Substitutions in a minibinder against an SRPBCC family protein

The target is an SRPBCC family protein from Actinomycetota.

Target sequence: MIVRAEHTAAARPEPITLHADDAIFVRAPEAMIYRRLTHIARWPSWWSGCAVEPLAAAGPGSERWAVSLRCGWARQLRLEVRPHSFRHDLGVALGLRGDLVGRNEFWLEPTHGGTVVHQLLVATTPLPRPLRVLEQQRRAVRRGLWGLKDVLQLEARSSAGLQP

Starting binder sequence: MLSKEYKERVIKFAEEKLKELEKEGGIIVPSPVEENSPEVKKIAEEFGKRPLVDEIVKEAGNPNLRVYVQFFLKRKVYAEYAKQ

In silico complex, binder last:
């Protein structure tokens, strides 16, 4: 059977679009969440397994960050992150390059007693096993969102004097 | 049961997001990943599984809008759940 050899030699696989859509409810005002999401230098303070390093900016008001997200014992996603499309207190988009190419958006929806935080990923990956990469991205972002929830809910209670 | 006006809003949102992605050089191909989280399952059940998403995407005539149609509808249901 010769078919297998021709397929492996000639094929140019179409890229697979990776899509993630996750949400968490945080008992904190949207402004507090927005400030943390848009201040990338401080992501490691609430995002377990996250490391950041500033990169040379392309121009005024343009940030670029090298970001690594731990996905397992010996695995991490290495990304260049460029925040853009700021919607004050309501969201921010992250241009992605590196292990993911595309964008990751955060959308904030204020509601009773807090804020629903959505993340939307639409990207491709140059890595093998793209569905595995997607699973790892979702896990890393969910870990970050839970860390943000924990920190901000504690701060909101302490700052507002909501406890007797 | 979405009204015609609401469907048009969903389609317009999705078209705008797709244009933004394409302007940045992004592309969309059929995604092999389906939604399988408990929260997404609840959304699908509330909207009668995925026929509503399929209906809107078919009405828009562009299968590349699917991810943004799903996102728009899911956001609305999540906001309602969070109020409870």
């Amino acid at each position: 059977m010769i078919v297998r050899a021709e397929h492996t030699a000639a094929a140019r696989p179409e890229p697979i679009t990776l899509h993630a859509d996750d949400a968490i409810f945080v008992r904190a005002p949207e402004a507090m969440i927005y400030r943390r999401l848009t201040h990338i230098a401080r992501w490691p303070s609430w995002w377990s397994g996250c490391a950041v390093e500033p990169l040379a900016a392309a121009g005024p008001g343009s940030e670029r960050w090298a970001v690594s997200l731990r996905c397992g014992w010996a695995r991490q996603l290495r990304l260049e992150v460029r925040p853009h499309s700021f919607r004050h207190d309501l969201g921010v988009a992250l241009g992605l390059r590196g292990d993911l190419v595309g964008r990751n958006e955060f959308w904030l929806e204020p509601t009773h007693g807090g804020t629903v935080v959505h993340q939307l990923l639409v990207a491709t990956t140059p890595l093998p096993r793209p569905l595995r990469v997607l699973e790892q991205q979702r896990r890393a972002v969910r870990r970050g969102l839970w860390g943000l929830k924990d920190v901000l809910q504690l701060e909101a209670r302490s700052s507002a004097g909501l406890q007797p | 049961m979405l009204s015609k006006e609401y469907k048009e809003r969903v389609i317009k949102f999705a078209e705008e997001k797709l244009k933004e992605l394409e302007k940045e050089g992004g592309i969309i191909v059929p995604s092999p990943v389906e939604e399988n989280s408990p929260e997404v399952k609840k959304i699908a059940e509330e909207f009668g599984k995925r026929p509503l998403v399929d209906e809107i995407v078919k009405e828009a005539g562009n299968p590349n809008l699917r991810v943004y149609v799903q996102f728009f509808l899911k956001r609305k249901v999540y906001a309602e759940y969070a109020k409870q």

All structures and binding outcomes here are computed predictions, and none comes from an experiment.

Round 1. E35S and F71H in the binder produce looser predicted binding than the starting design, our first template (the best design so far). In the template, Phe71 on helix 4 rests against the target's strand residues Trp107, His118 and Leu120, while the binder's Glu35 has no steady partner. The variant cannot be placed reliably on the target. A smaller, more polar ring probably suits that largely nonpolar patch poorly, but the two substitutions cannot be separated.

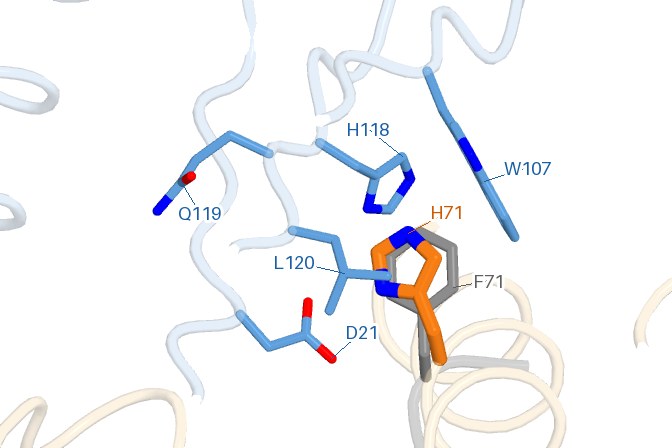
F71H near target Trp107, His118 and Leu120, with the old side chain gray, the new one orange and target residues blue, as in all close-ups. Each close-up shows one of several predicted models, with close polar atoms joined by dashes; the description keeps to bonds found in a majority of the models.

Round 2. With V53L and K74L, the binder is expected to bind less tightly. Its Val53, on helix 3, makes no lasting contact, but Lys74 lies against the target's Asp21, forming a salt bridge with the side chain and a hydrogen bond to the backbone. A leucine side chain can make neither bond. That is a plausible cause, although the variant has no dependable pose and V53L may contribute.

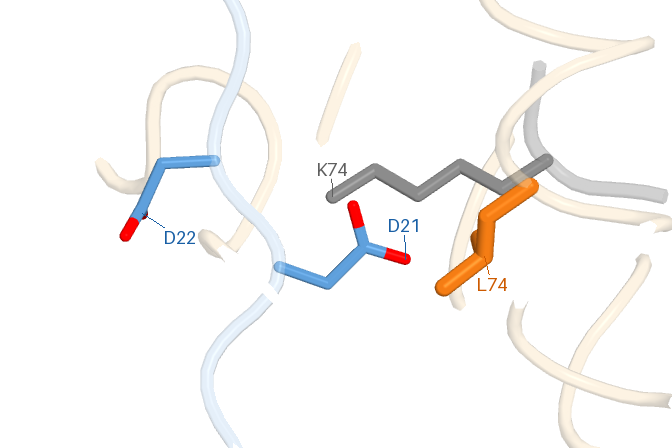
K74L beside target Asp21 and Asp22, with the variant laid onto the template's pose.

Round 3. Following F71R and Y78F, predicted affinity decreases relative to the template. Both positions are on helix 4, where Tyr78 covers the target's Ala23, Val116 and His118, next to the patch under Phe71. No convincing complex emerges. Removing a hydroxyl seems the milder change beside putting a charge against the target's Trp107 and Leu120, but this round cannot apportion the loss. The starting design remains the template.

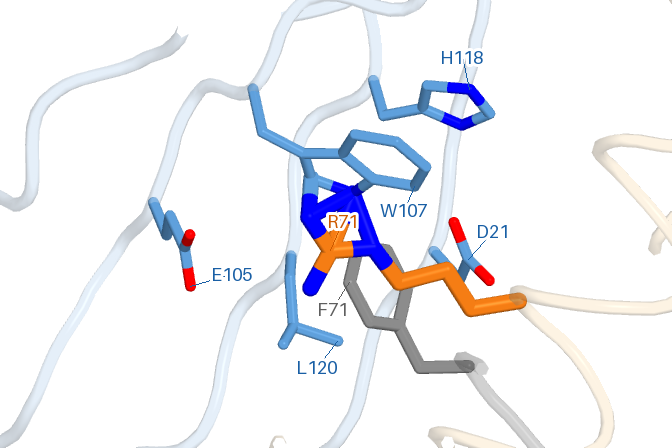
F71R among target Asp21, Glu105, Trp107, His118 and Leu120.

Round 4. V29S produces tighter predicted binding than the template. Val29, in a binder loop, leans on the target's Ile16 and Thr17, and its backbone hydrogen-bonds to Thr17. Serine gives up the packing but keeps the bond. Nearby, the binder's Ile27 gains a backbone hydrogen bond to Thr17, and its Pro32 moves from the target's Ile16 onto Thr17 and His19, while Lys74 loses part of its hold on target Asp21. A small polar residue may let the loop settle better along the target strand. This variant becomes the template.

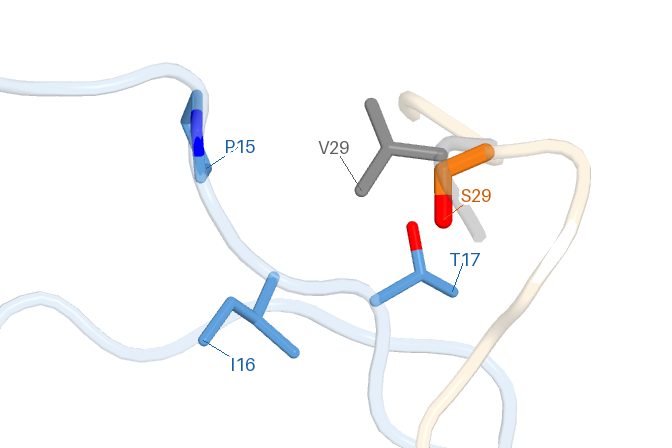
V29S beside target Pro15, Ile16 and Thr17.

Round 5. With P32Y, the binder is expected to bind about as tightly as the template. Tyrosine keeps the loop's contact with the target's Thr17 but loses His19. The binder's Ser29 picks up a hydrogen bond to the backbone of target Pro15, and its Arg75 stops packing against target Glu109. These gains and losses appear to cancel, and the substitution is not kept.

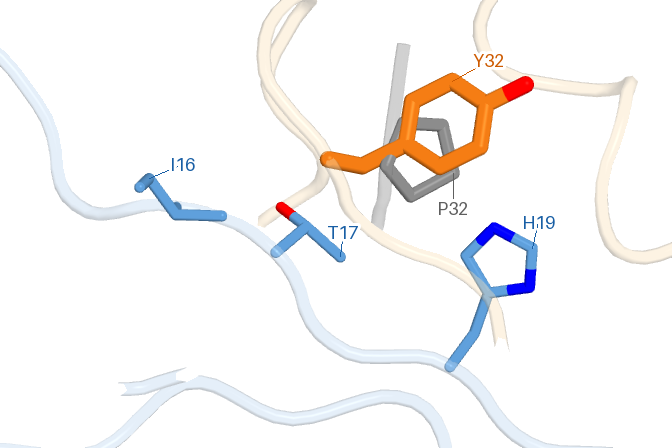
P32Y near target Ile16, Thr17 and His19.

Round 6. Following P32N and N64K, predicted affinity increases. Where proline lay against the target's Thr17 and His19, Asn32 touches Ile16, hydrogen-bonds to the backbone of Glu14 and pairs its own backbone with that of Thr17. In exchange, the binder's Ile27 loses its backbone bond to Thr17, and Val33 loses those to Thr17 and His19. Position 64, on helix 4, has no steady contact before or after. Replacing proline frees the backbone and supplies an amide hydrogen, which may allow better pairing, though neither substitution is tested alone. Both enter the template.

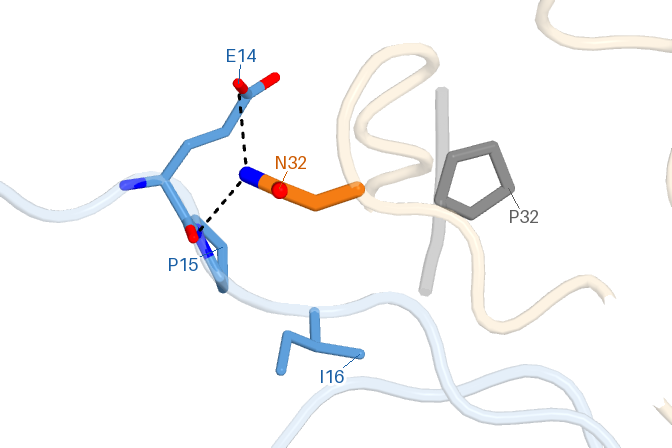
P32N near target Glu14, Pro15 and Ile16, with the old binder laid onto the new pose.

Round 7. Y81H produces roughly equivalent predicted binding. The position lies near the end of helix 4, and neither tyrosine nor histidine engages the target consistently, which fits the indifference to the type of ring. The template keeps Tyr81.

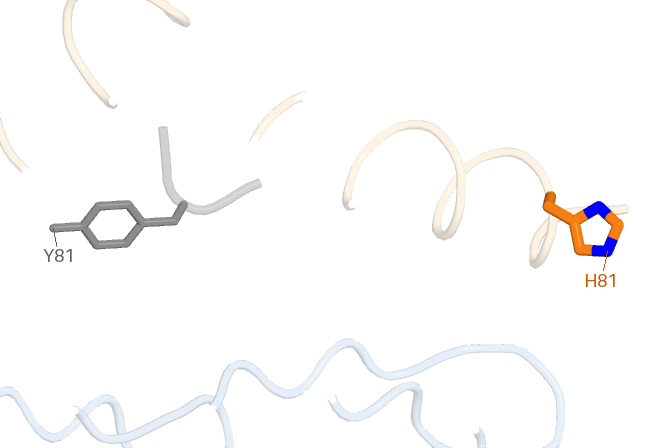
Y81H, with the old binder laid onto the new pose and no target residue close enough to draw.

Round 8. With F13Y, the binder is expected to bind far less tightly. Phe13, on helix 1, sits against the target's Trp107, and the tyrosine variant finds no trustworthy pose. The only addition is a hydroxyl, so the likely trouble is crowding or an unsatisfied polar group, either at the interface or within the binder. Phe13 stays.

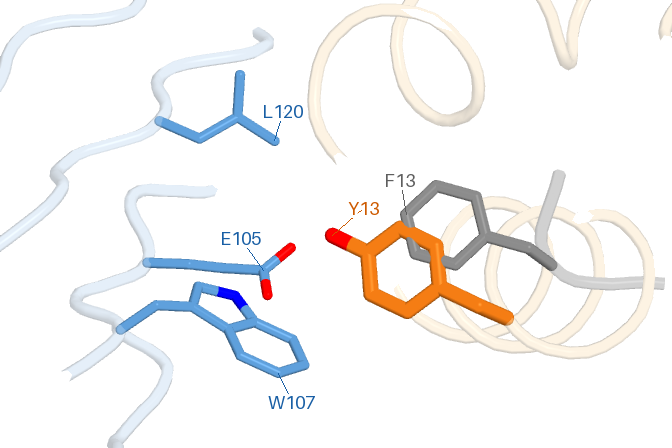
F13Y beside target Glu105, Trp107 and Leu120.

Round 9. Following K49L, predicted affinity increases greatly over the template. Neither lysine nor leucine at this helix 3 position makes steady contact with the target, and the only other difference is that the binder's Phe71 stops touching target Asp21. The contacts do not explain the gain. Leucine might stabilize the binder's own fold, but that is conjecture. K49L is carried forward.

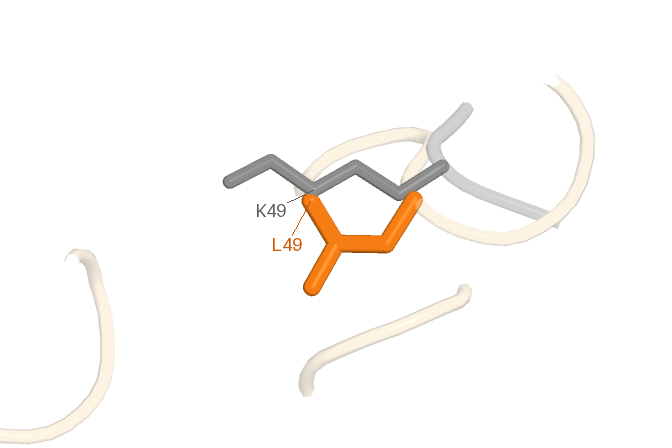
K49L, with the old binder laid onto the new pose and no target residue within drawing distance.

Round 10. F71R, this time alone, produces much looser predicted binding than the template. It removes the ring that covers the target's Trp107, His118 and Leu120, and the complex can no longer be modelled with confidence. Here the loss belongs to position 71. Taken with rounds 1 and 3, it suggests that the patch wants a nonpolar ring, for which neither histidine nor arginine can stand in. The template is unchanged.

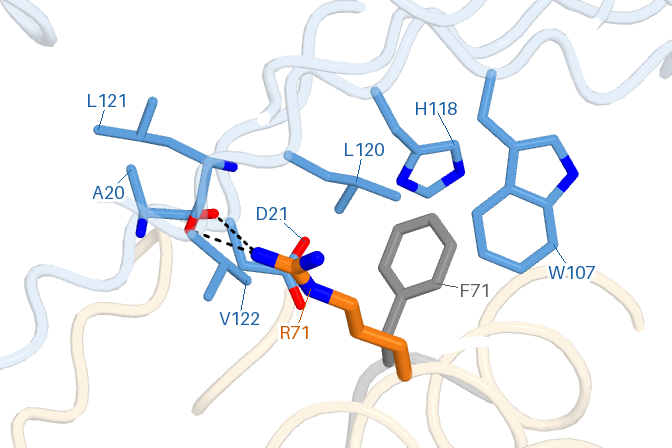
F71R with target residues including Asp21, Trp107, His118, Leu120 and Val122.

Round 11. With E20M and I28Y, the binder is expected to bind far less tightly. In the template, Glu20 on helix 1 forms a salt bridge with the target's Arg103, and Ile28 in the loop nestles against the target's Thr17 and Val122. Methionine cannot pair charges, and tyrosine may be too bulky for the isoleucine's place. Without a reliable pose for the variant, either or both could be responsible, and neither is kept.

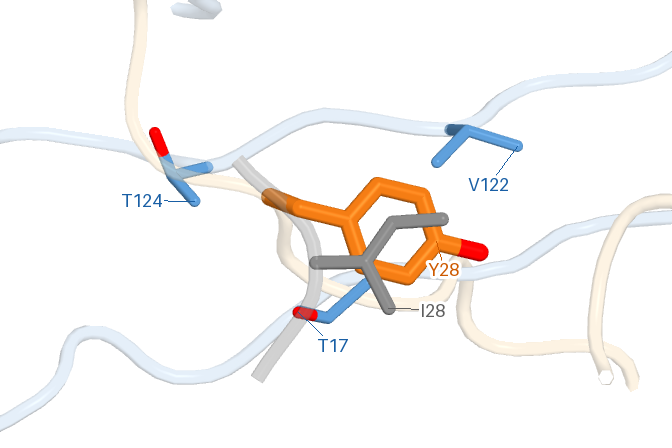
I28Y near target Thr17, Val122 and Thr124, with the variant laid onto the template's pose.

Round 12. Following E34Q, predicted affinity is essentially maintained. Glu34, on the binder's strand, lies against the target's Ile16 and Leu131 and makes the backbone hydrogen bonds to Thr17 and His19 that the binder's Val33 made before round 6. Glutamine preserves all of this, so backbone pairing and side-chain shape seem to matter more here than charge. The template retains Glu34.

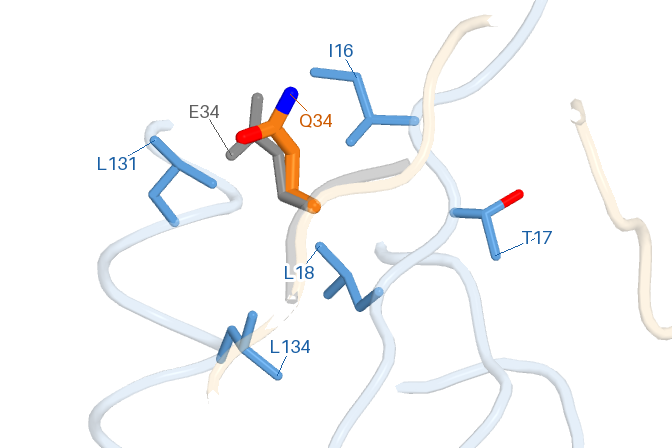
E34Q among target Ile16, Thr17, Leu18, Leu131 and Leu134.

Round 13. L21R produces much looser predicted binding than the template. Leu21, on helix 1, fits against the target's Gly102 and Val122, and arginine keeps only Val122. Along the same helix, Lys17 loses its packing against target Glu105, as do Glu20 and Glu24 against target Arg103. New contacts from the binder's Val33 to His19 and Ala82 to Phe25 do not compensate. A long cation in a nonpolar spot near Arg103 probably unsettles this face of the helix, and Leu21 stays.

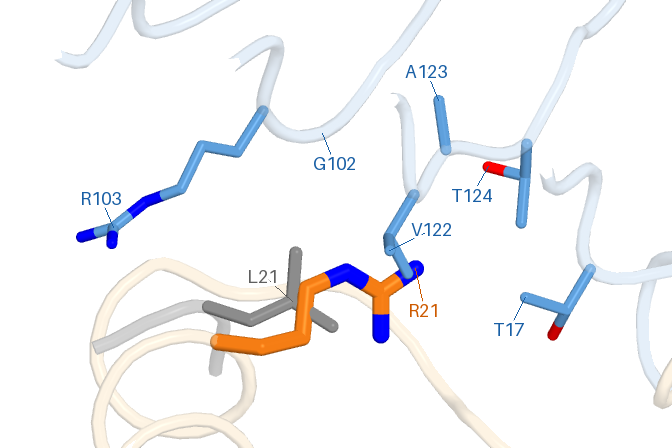
L21R with target residues including Gly102, Arg103 and Val122.

Round 14. With N32E and Q70L, the binder is expected to bind far less tightly. Asn32 contacts the target's Ile16 and pairs with the backbone of Thr17, whereas glutamate only grazes them. The binder's Glu34 also loses Ile16 and its backbone bonds to Thr17 and His19, although Leu21, Asn36 and Ser37 gain contacts with target Arg103, Leu131 and His19, respectively. On helix 4, Gln70 merely brushes the target's His19 and Asp21, and leucine makes no steady contact. Disrupted strand pairing looks the likelier cause, perhaps through repulsion from the target's Glu14, but Q70L cannot be excluded. Both are dropped.

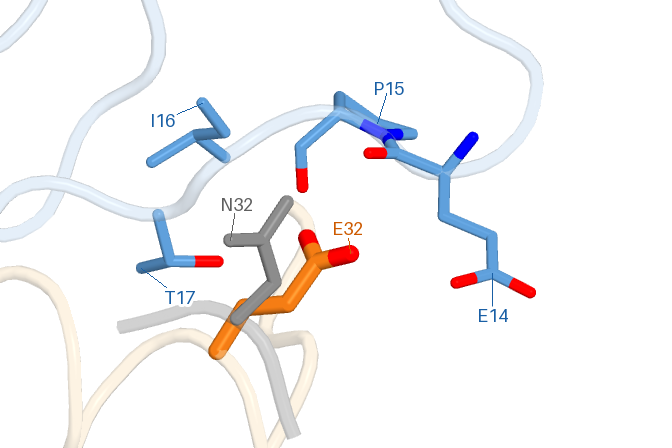
N32E beside target Glu14, Pro15, Ile16 and Thr17.

Round 15. Following E20R, predicted affinity decreases relative to the template. The salt bridge from Glu20 to the target's Arg103 disappears, and Arg20 finds no stable partner, as one would expect of like charges. The binder's Glu24 also lets go of target His84, and its Leu21 shifts from Gly102 to Arg103. New loop contacts with the target's Thr124 and Glu14 apparently fall short of replacing these, and the template stands.

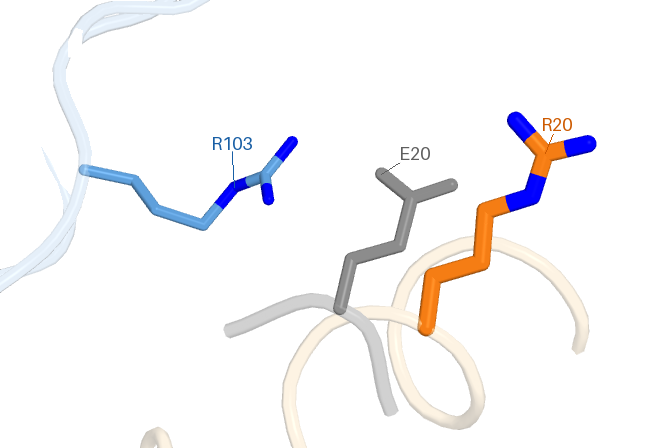
E20R beside target Arg103.

The best design overall is the template from round 9, which carries V29S, P32N, K49L and N64K. It is predicted to bind far more tightly than the starting design, and its interface is modelled with confidence.

Final binder sequence: MLSKEYKERVIKFAEEKLKELEKEGGIISPSNVEENSPEVKKIAEEFGLRPLVDEIVKEAGNPKLRVYVQFFLKRKVYAEYAKQ

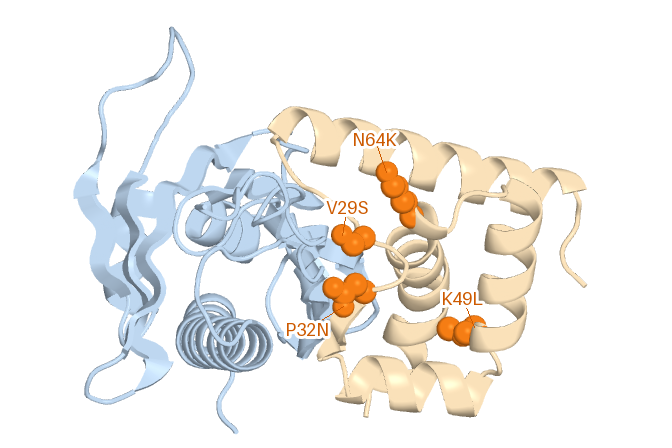
The final complex, with the target pale blue, the binder pale orange and the side chains that differ from the start as orange spheres.

The predictions favor a binder that covers the target's strands with nonpolar side chains. Phenylalanine is preferred at binder positions 13 and 71, around the target's Trp107, and leucine at 21, against Gly102 and Val122. The binder's Ile28, Tyr68 and Tyr78 extend this surface, though none is tested alone. Around it, the models favor complementary charges, most clearly an acid at binder position 20 facing the target's Arg103. The binder's Glu24, Lys17, Lys74 and Arg75 form further modelled salt bridges with target Arg103, Glu105, Asp21 and Glu109, respectively.

The predictions also favor a loop and strand whose backbone can pair with the target's Thr17 and His19. That goes with serine at binder position 29, asparagine at 32 (introduced together with Lys64), and either glutamate or glutamine at 34. Away from the interface, leucine is strongly preferred to lysine at 49, for reasons the contacts do not show. The changes to avoid, on these predictions, are a hydroxyl on the ring at 13, a positive charge at 20, 21 or 71, and probably anything that pulls the paired backbones apart.